User: The target is a flagellar basal body protein from Thermotogota.

Target sequence: MTRGIYNAAMGMLVDMAKLDRIANDLANVDTAGYKQDREAFRAYLRREVFRQQPDPVESRTKKVPIGPLEYATVLDEVRTDLSQGPVEETDVPYHLAINGEGFFRIEFNGEEYYTRNGEFTVNSEGYIVTNYGGYLLDENGERVRFFDDFTVDEEGYVRDAYGNIITRIGVYNLENPEKFGNTLFTGENPSPSENFRIMQGYVEKSNVDALKAMVDMISAMRHYELSQRAVTVNDELNGKLINSLASLK

Starting binder: MSFGRILRRLLQVVRKLVKKNGDGEAARDFLERMEAVEESDDDSDEDISIEELMEFAEEMLQILIEKKRR

Reply: All structures and outcomes here are computed predictions, with no binding measurements behind them.

User: How do the binder substitutions isoleucine 50 to threonine, glutamate 58 to aspartate and leucine 64 to valine affect binding?

Reply: Negatively, the model predicts. Ile50 packs against the target's Met221, Tyr224 and Glu225, while the smaller, polar threonine only grazes that patch. Asp58 loses the salt bridge to target Arg222, and position 64 shifts from target Leu211 to Met214. Shorter side chains may fit less well, though none is tested alone.

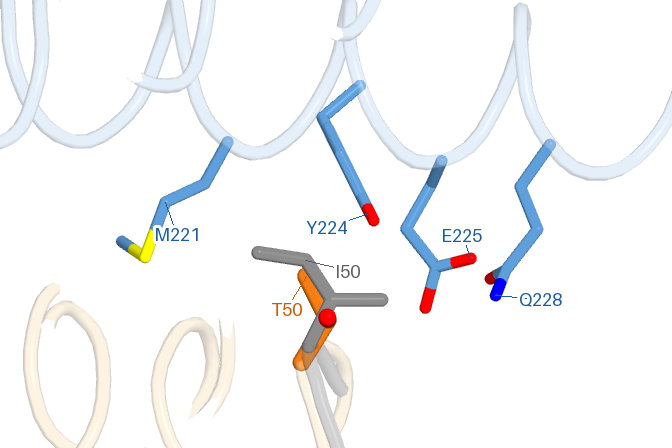
Isoleucine 50 to threonine near target Met221, Tyr224 and Glu225, with the old side chain gray, the new orange and target residues blue. Each close-up shows one of several predicted models, with close polar atoms joined by dashes; some don't hold up in repeat predictions, and the text doesn't count them.

User: What is expected from lysine 16 to arginine, lysine 20 to leucine and glutamate 58 to alanine?

Reply: Binding is likely comparable to the running best, still the starting design. Leu20 and Ala58 give up salt bridges to the target's Asp30 and Arg222. Arg16 keeps its hydrogen bond to the backbone of target Ala27 and pairs with Asp30, perhaps compensating.

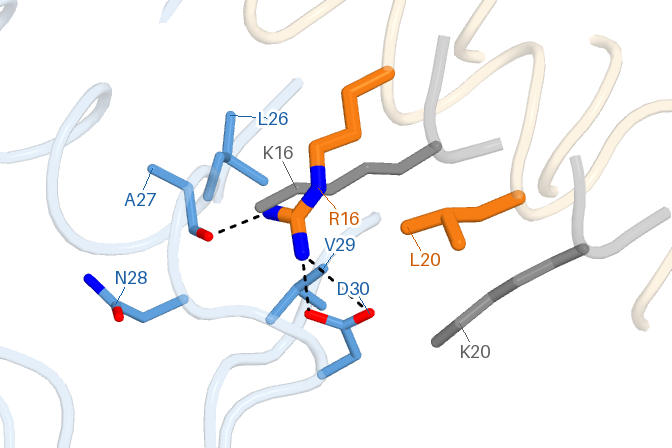
Lysine 16 to arginine and lysine 20 to leucine near target Ala27 and Asp30, with the old binder overlaid on the new pose.

User: Do isoleucine 6 to alanine, leucine 10 to valine and leucine 64 to glutamine make a better or worse binder?

Reply: A far worse one, by prediction, with no reliable placement on the target. The original residues cover the target's Leu19, Met217 and Leu211, respectively. Shrinking or polarizing them plausibly removes hydrophobic packing that holds both binding helices down.

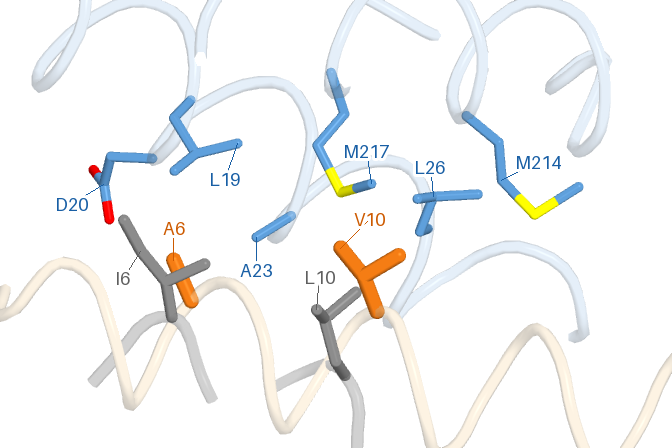
Isoleucine 6 to alanine and leucine 10 to valine near target Leu19 and Met217.

User: Do isoleucine 6 to arginine, lysine 20 to asparagine and glutamate 58 to tyrosine weaken or strengthen the grip?

Reply: They weaken the predicted grip. Arg6 gains a salt bridge to target Asp20 but leaves Leu19. Asn20 only brushes target Asp30, and Tyr58 hydrogen-bonds to target Arg222 instead of pairing charges. The new polar contacts apparently cannot offset the losses.

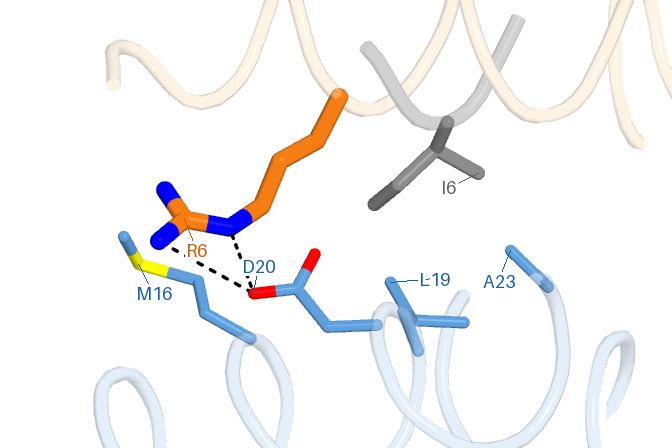
Isoleucine 6 to arginine near target Met16, Leu19 and Asp20.

User: Is a variant with valine 13 to phenylalanine, lysine 20 to arginine and isoleucine 50 to tyrosine a stronger or weaker candidate?

Reply: Much weaker, the model suggests, and its bound position is uncertain. Val13 fits against the target's Leu26 and Ala27, and Ile50 against Met221 and Tyr224. Aromatic rings may crowd these sites, but the cause is not isolated.

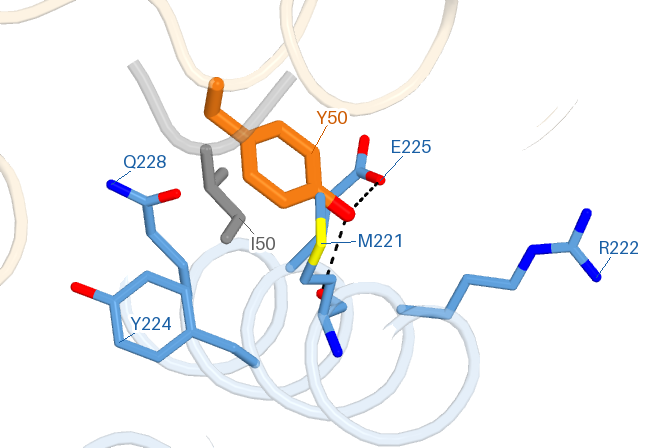
Isoleucine 50 to tyrosine near target Met221, Tyr224 and Glu225.

User: What is the impact of methionine 54 to arginine alone?

Reply: Negligible, most likely. Arginine keeps methionine's packing on the target's Met221 and Arg222, reaches Ile218 and forms a salt bridge with Glu225. Repulsion from Arg222, and the loss of binder Arg9's salt bridge to target Asp20, may cancel the gain.

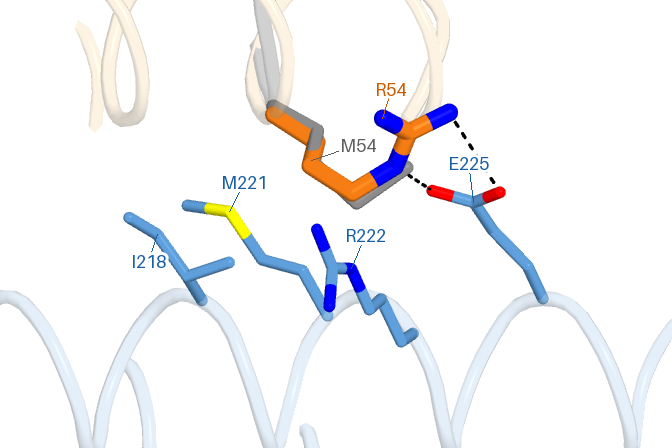
Methionine 54 to arginine near target Ile218, Met221, Arg222 and Glu225.

User: What outcome is expected for methionine 54 to tyrosine?

Reply: Binding is likely severely impaired relative to the running best. Tyrosine keeps methionine's partners on the target, adds Ile218 and hydrogen-bonds to Arg222, so contacts do not explain the drop. Perhaps this site accepts flexible chains more readily than a rigid ring.

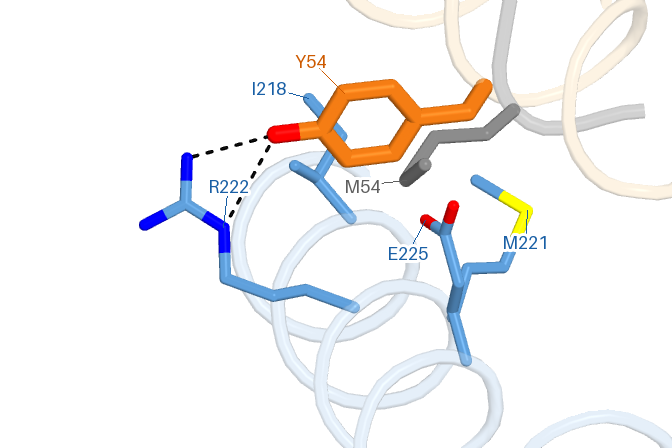
Methionine 54 to tyrosine near target Ile218, Met221 and Arg222.

User: Is the binder better or worse with arginine 9 to lysine, methionine 54 to arginine and methionine 60 to leucine?

Reply: Better, by prediction, and this becomes the running best. Lys9 keeps the salt bridge to target Asp20 without the backbone hydrogen bond, Arg54 again pairs with target Glu225, and Leu60 takes over the packing on target Met214. Since Arg54 alone changes little, the gain probably involves the other substitutions or the combination.

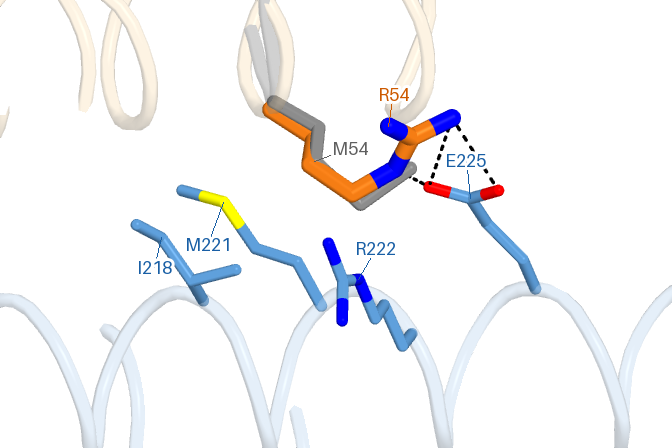
Methionine 54 to arginine amid target Ile218, Met221, Arg222 and Glu225.

User: Does glutamate 39 to arginine loosen or tighten the grip?

Reply: Neither; the predicted grip is essentially unchanged. Position 39, on the binder's second helix, makes no lasting target contact with either charge. Binder Arg54 stops packing on target Arg222, and the substitution is not kept.

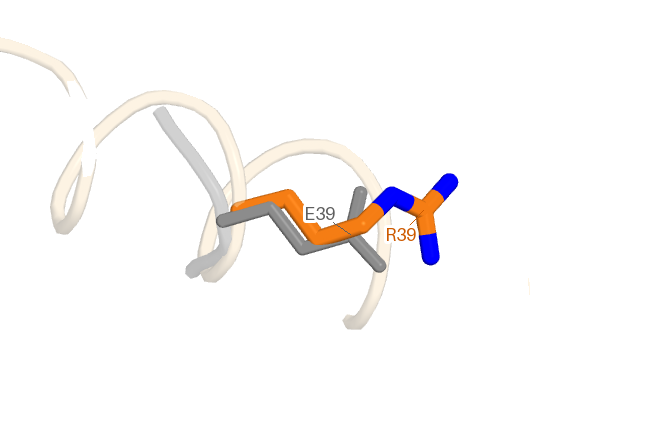
Glutamate 39 to arginine, with no target residue close enough to draw.

User: Do leucine 10 to methionine, leucine 61 to tyrosine and lysine 68 to tryptophan give a stronger or weaker candidate?

Reply: Weaker, the prediction says. Met10 still meets target Met217, and Tyr61 retains leucine's partners, target Leu211, Met214, Val215 and Ile218. Trp68, however, loses target Leu211, and binder Arg54 slips off target Ile218. The bulkier rings may disturb how the third helix sits.

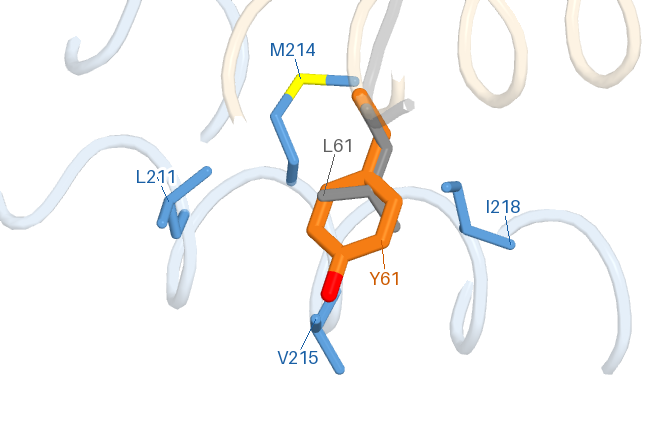
Leucine 61 to tyrosine near target Leu211, Met214, Val215 and Ile218.

User: How do methionine 1 to valine, lysine 9 to tyrosine and lysine 68 to tryptophan affect binding?

Reply: Negatively, most likely. Val1 gains contact with the target's Met16 and Asp20, and Trp68 stays on Leu211 this time. Tyr9 lies against target Ala23 and Asn24 but cannot form lysine's salt bridge with Asp20, a plausible though unisolated cost.

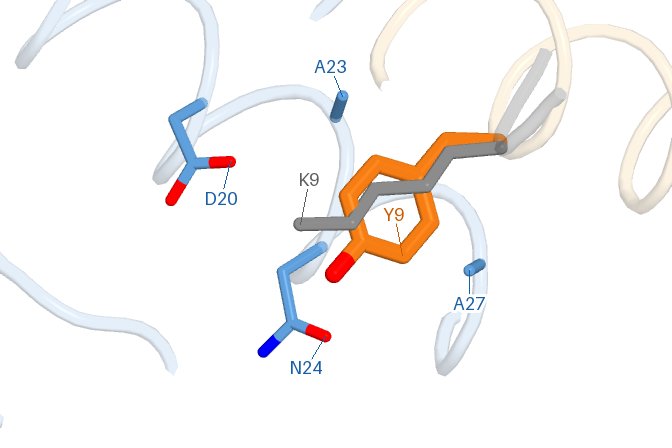
Lysine 9 to tyrosine near target Asp20, Ala23 and Asn24.

User: What is expected from isoleucine 50 to methionine, leucine 53 to tyrosine and leucine 61 to methionine?

Reply: Binding is likely far poorer than for the running best. Met50 additionally reaches target Leu19, Tyr53 stays on target Met221, and Met61 loses target Leu211. Binder Arg5 and Lys16 lose their polar links to target Asp20 and Ala27, though Lys9 gains one to Asn24. The first helix may shift, but contacts explain the large drop only partly.

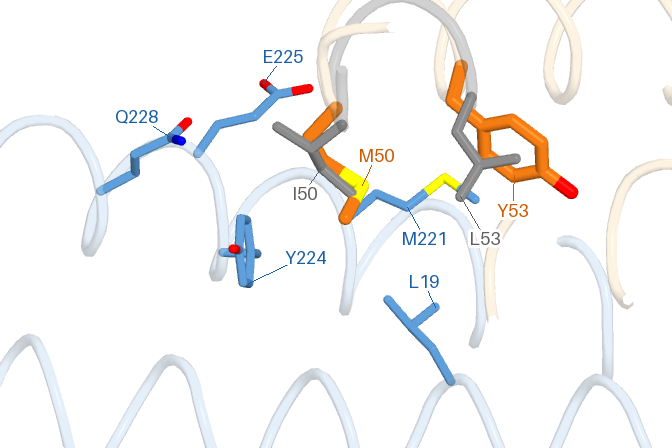
Isoleucine 50 to methionine and leucine 53 to tyrosine near target Leu19, Met221 and Tyr224.

User: Do lysine 20 to arginine, leucine 53 to tyrosine and alanine 57 to glutamate make a better or worse binder?

Reply: Far worse, by prediction, with no dependable bound arrangement. Ala57 nestles against the target's Ile218 and Met221, where glutamate would probably bury a charge. Arg20 and Tyr53 each appear in another very poor variant, so the blame remains open.

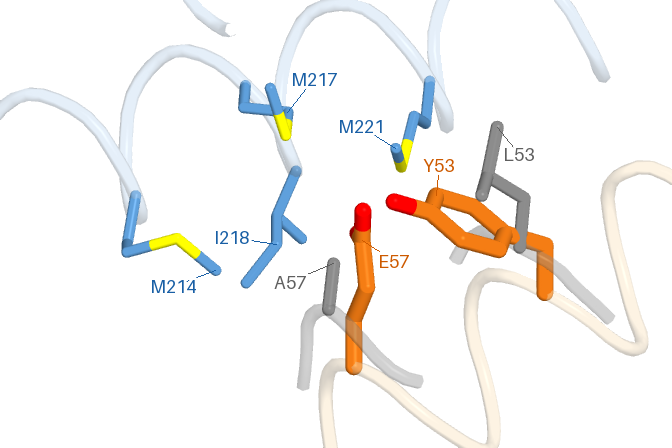
Alanine 57 to glutamate and leucine 53 to tyrosine near target Ile218 and Met221, overlaid on the earlier design's pose.

User: Does glycine 22 to proline weaken or strengthen the grip?

Reply: Neither, in the model. This binder loop position makes no sustained target contact before or after, and it seems to tolerate the stiffer residue. Glycine stays.

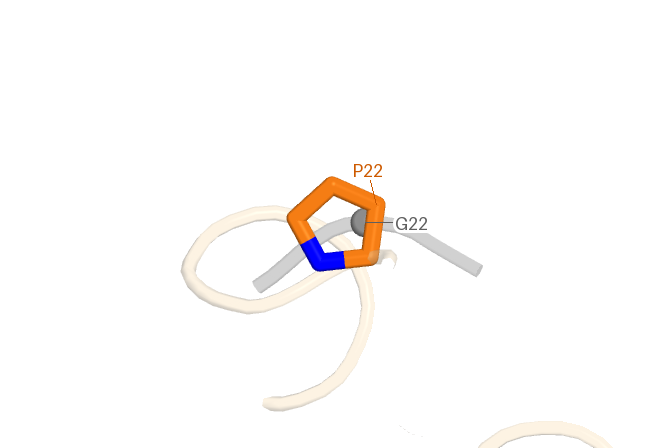
Glycine 22 to proline, with no target residue within drawing range.

User: Is the isoleucine 65 to valine variant a stronger or weaker candidate?

Reply: Stronger, by prediction, and it becomes the running best. Both residues only graze target Leu211, so any effect is probably indirect. Binder Ile6 gains target Met16 and Asp20, and Lys9 hydrogen-bonds to target Asn24. Meanwhile, binder Arg5, Ala57 and Leu61 lose target Asp20, Met221 and Met214, respectively, so the contacts offer no clear explanation.

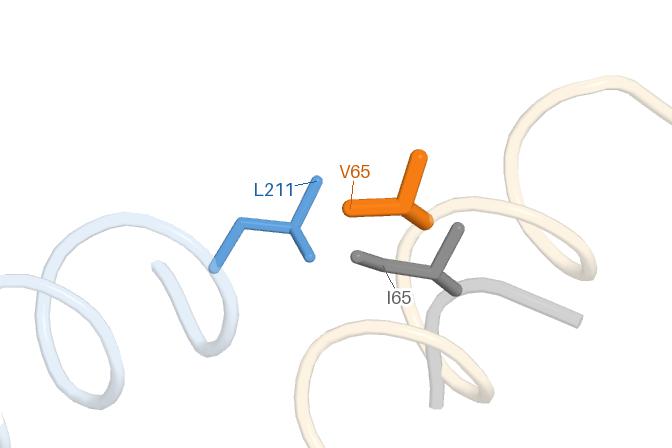
Isoleucine 65 to valine near target Leu211.

User: What is the impact of leucine 17 to isoleucine?

Reply: Negative, most likely, so leucine stays. It lightly touches the target's Leu26, Val29 and Met214, while isoleucine misses Val29. That small difference explains little, though branching near the backbone may suit the binder's helix less well.

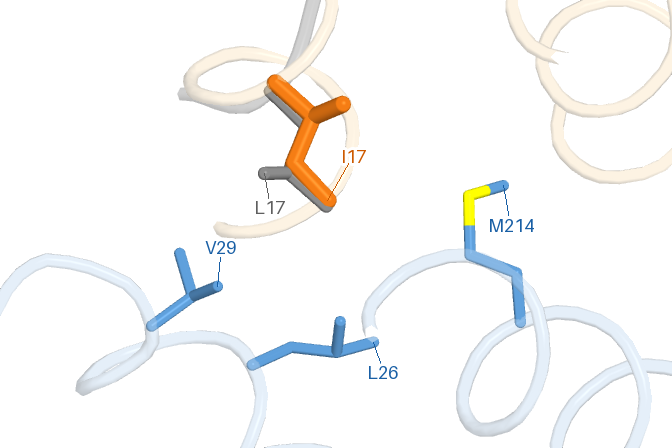
Leucine 17 to isoleucine near target Leu26, Val29 and Met214.

User: Which design is best overall?

Reply: The one combining arginine 9 to lysine, methionine 54 to arginine, methionine 60 to leucine and isoleucine 65 to valine. It is predicted to bind far better than the start, with a confidently modelled interface.

Final sequence: MSFGRILRKLLQVVRKLVKKNGDGEAARDFLERMEAVEESDDDSDEDISIEELREFAEELLQILVEKKRR

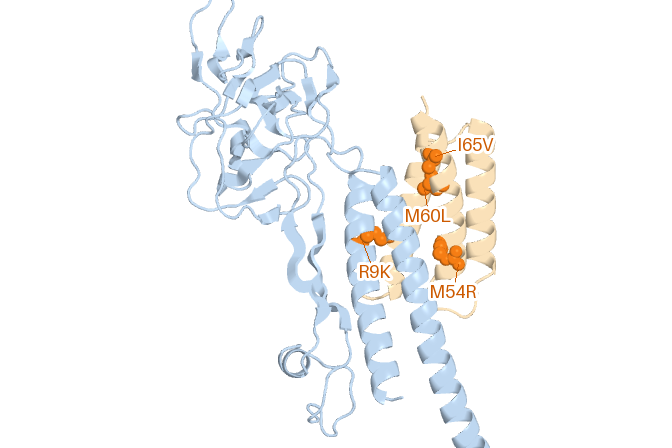
The final complex, with the target pale blue, the binder pale orange and side chains differing from the start as orange spheres.

User: What does this target want from a binder?

Reply: The predictions favor hydrophobic packing from two helices. On the binder's first, Phe3, Ile6, Leu10 and Val13 cover the target's Met16, Leu19, Ala23, Leu26, Met217 and Tyr224. On its third, Ile50, Leu53, a small Ala57, Leu60, Leu61 and Leu64 follow the target's ridge from Tyr224 and Met221 through Ile218 and Met214 to Leu211.

Around this core, they favor positive binder residues at position 9 for target Asp20 and at 16 or 20 for target Asp30. Binder position 54 suits a flexible chain, such as arginine facing target Glu225, while Glu58's salt bridge appears dispensable in at least one combination. Valine is preferred at binder position 65, and leucine at 17.

The predictions disfavor tyrosine at binder position 54 and, on evidence from combined substitutions only, shrinking the core's aliphatic residues or replacing them with polar, charged or aromatic ones.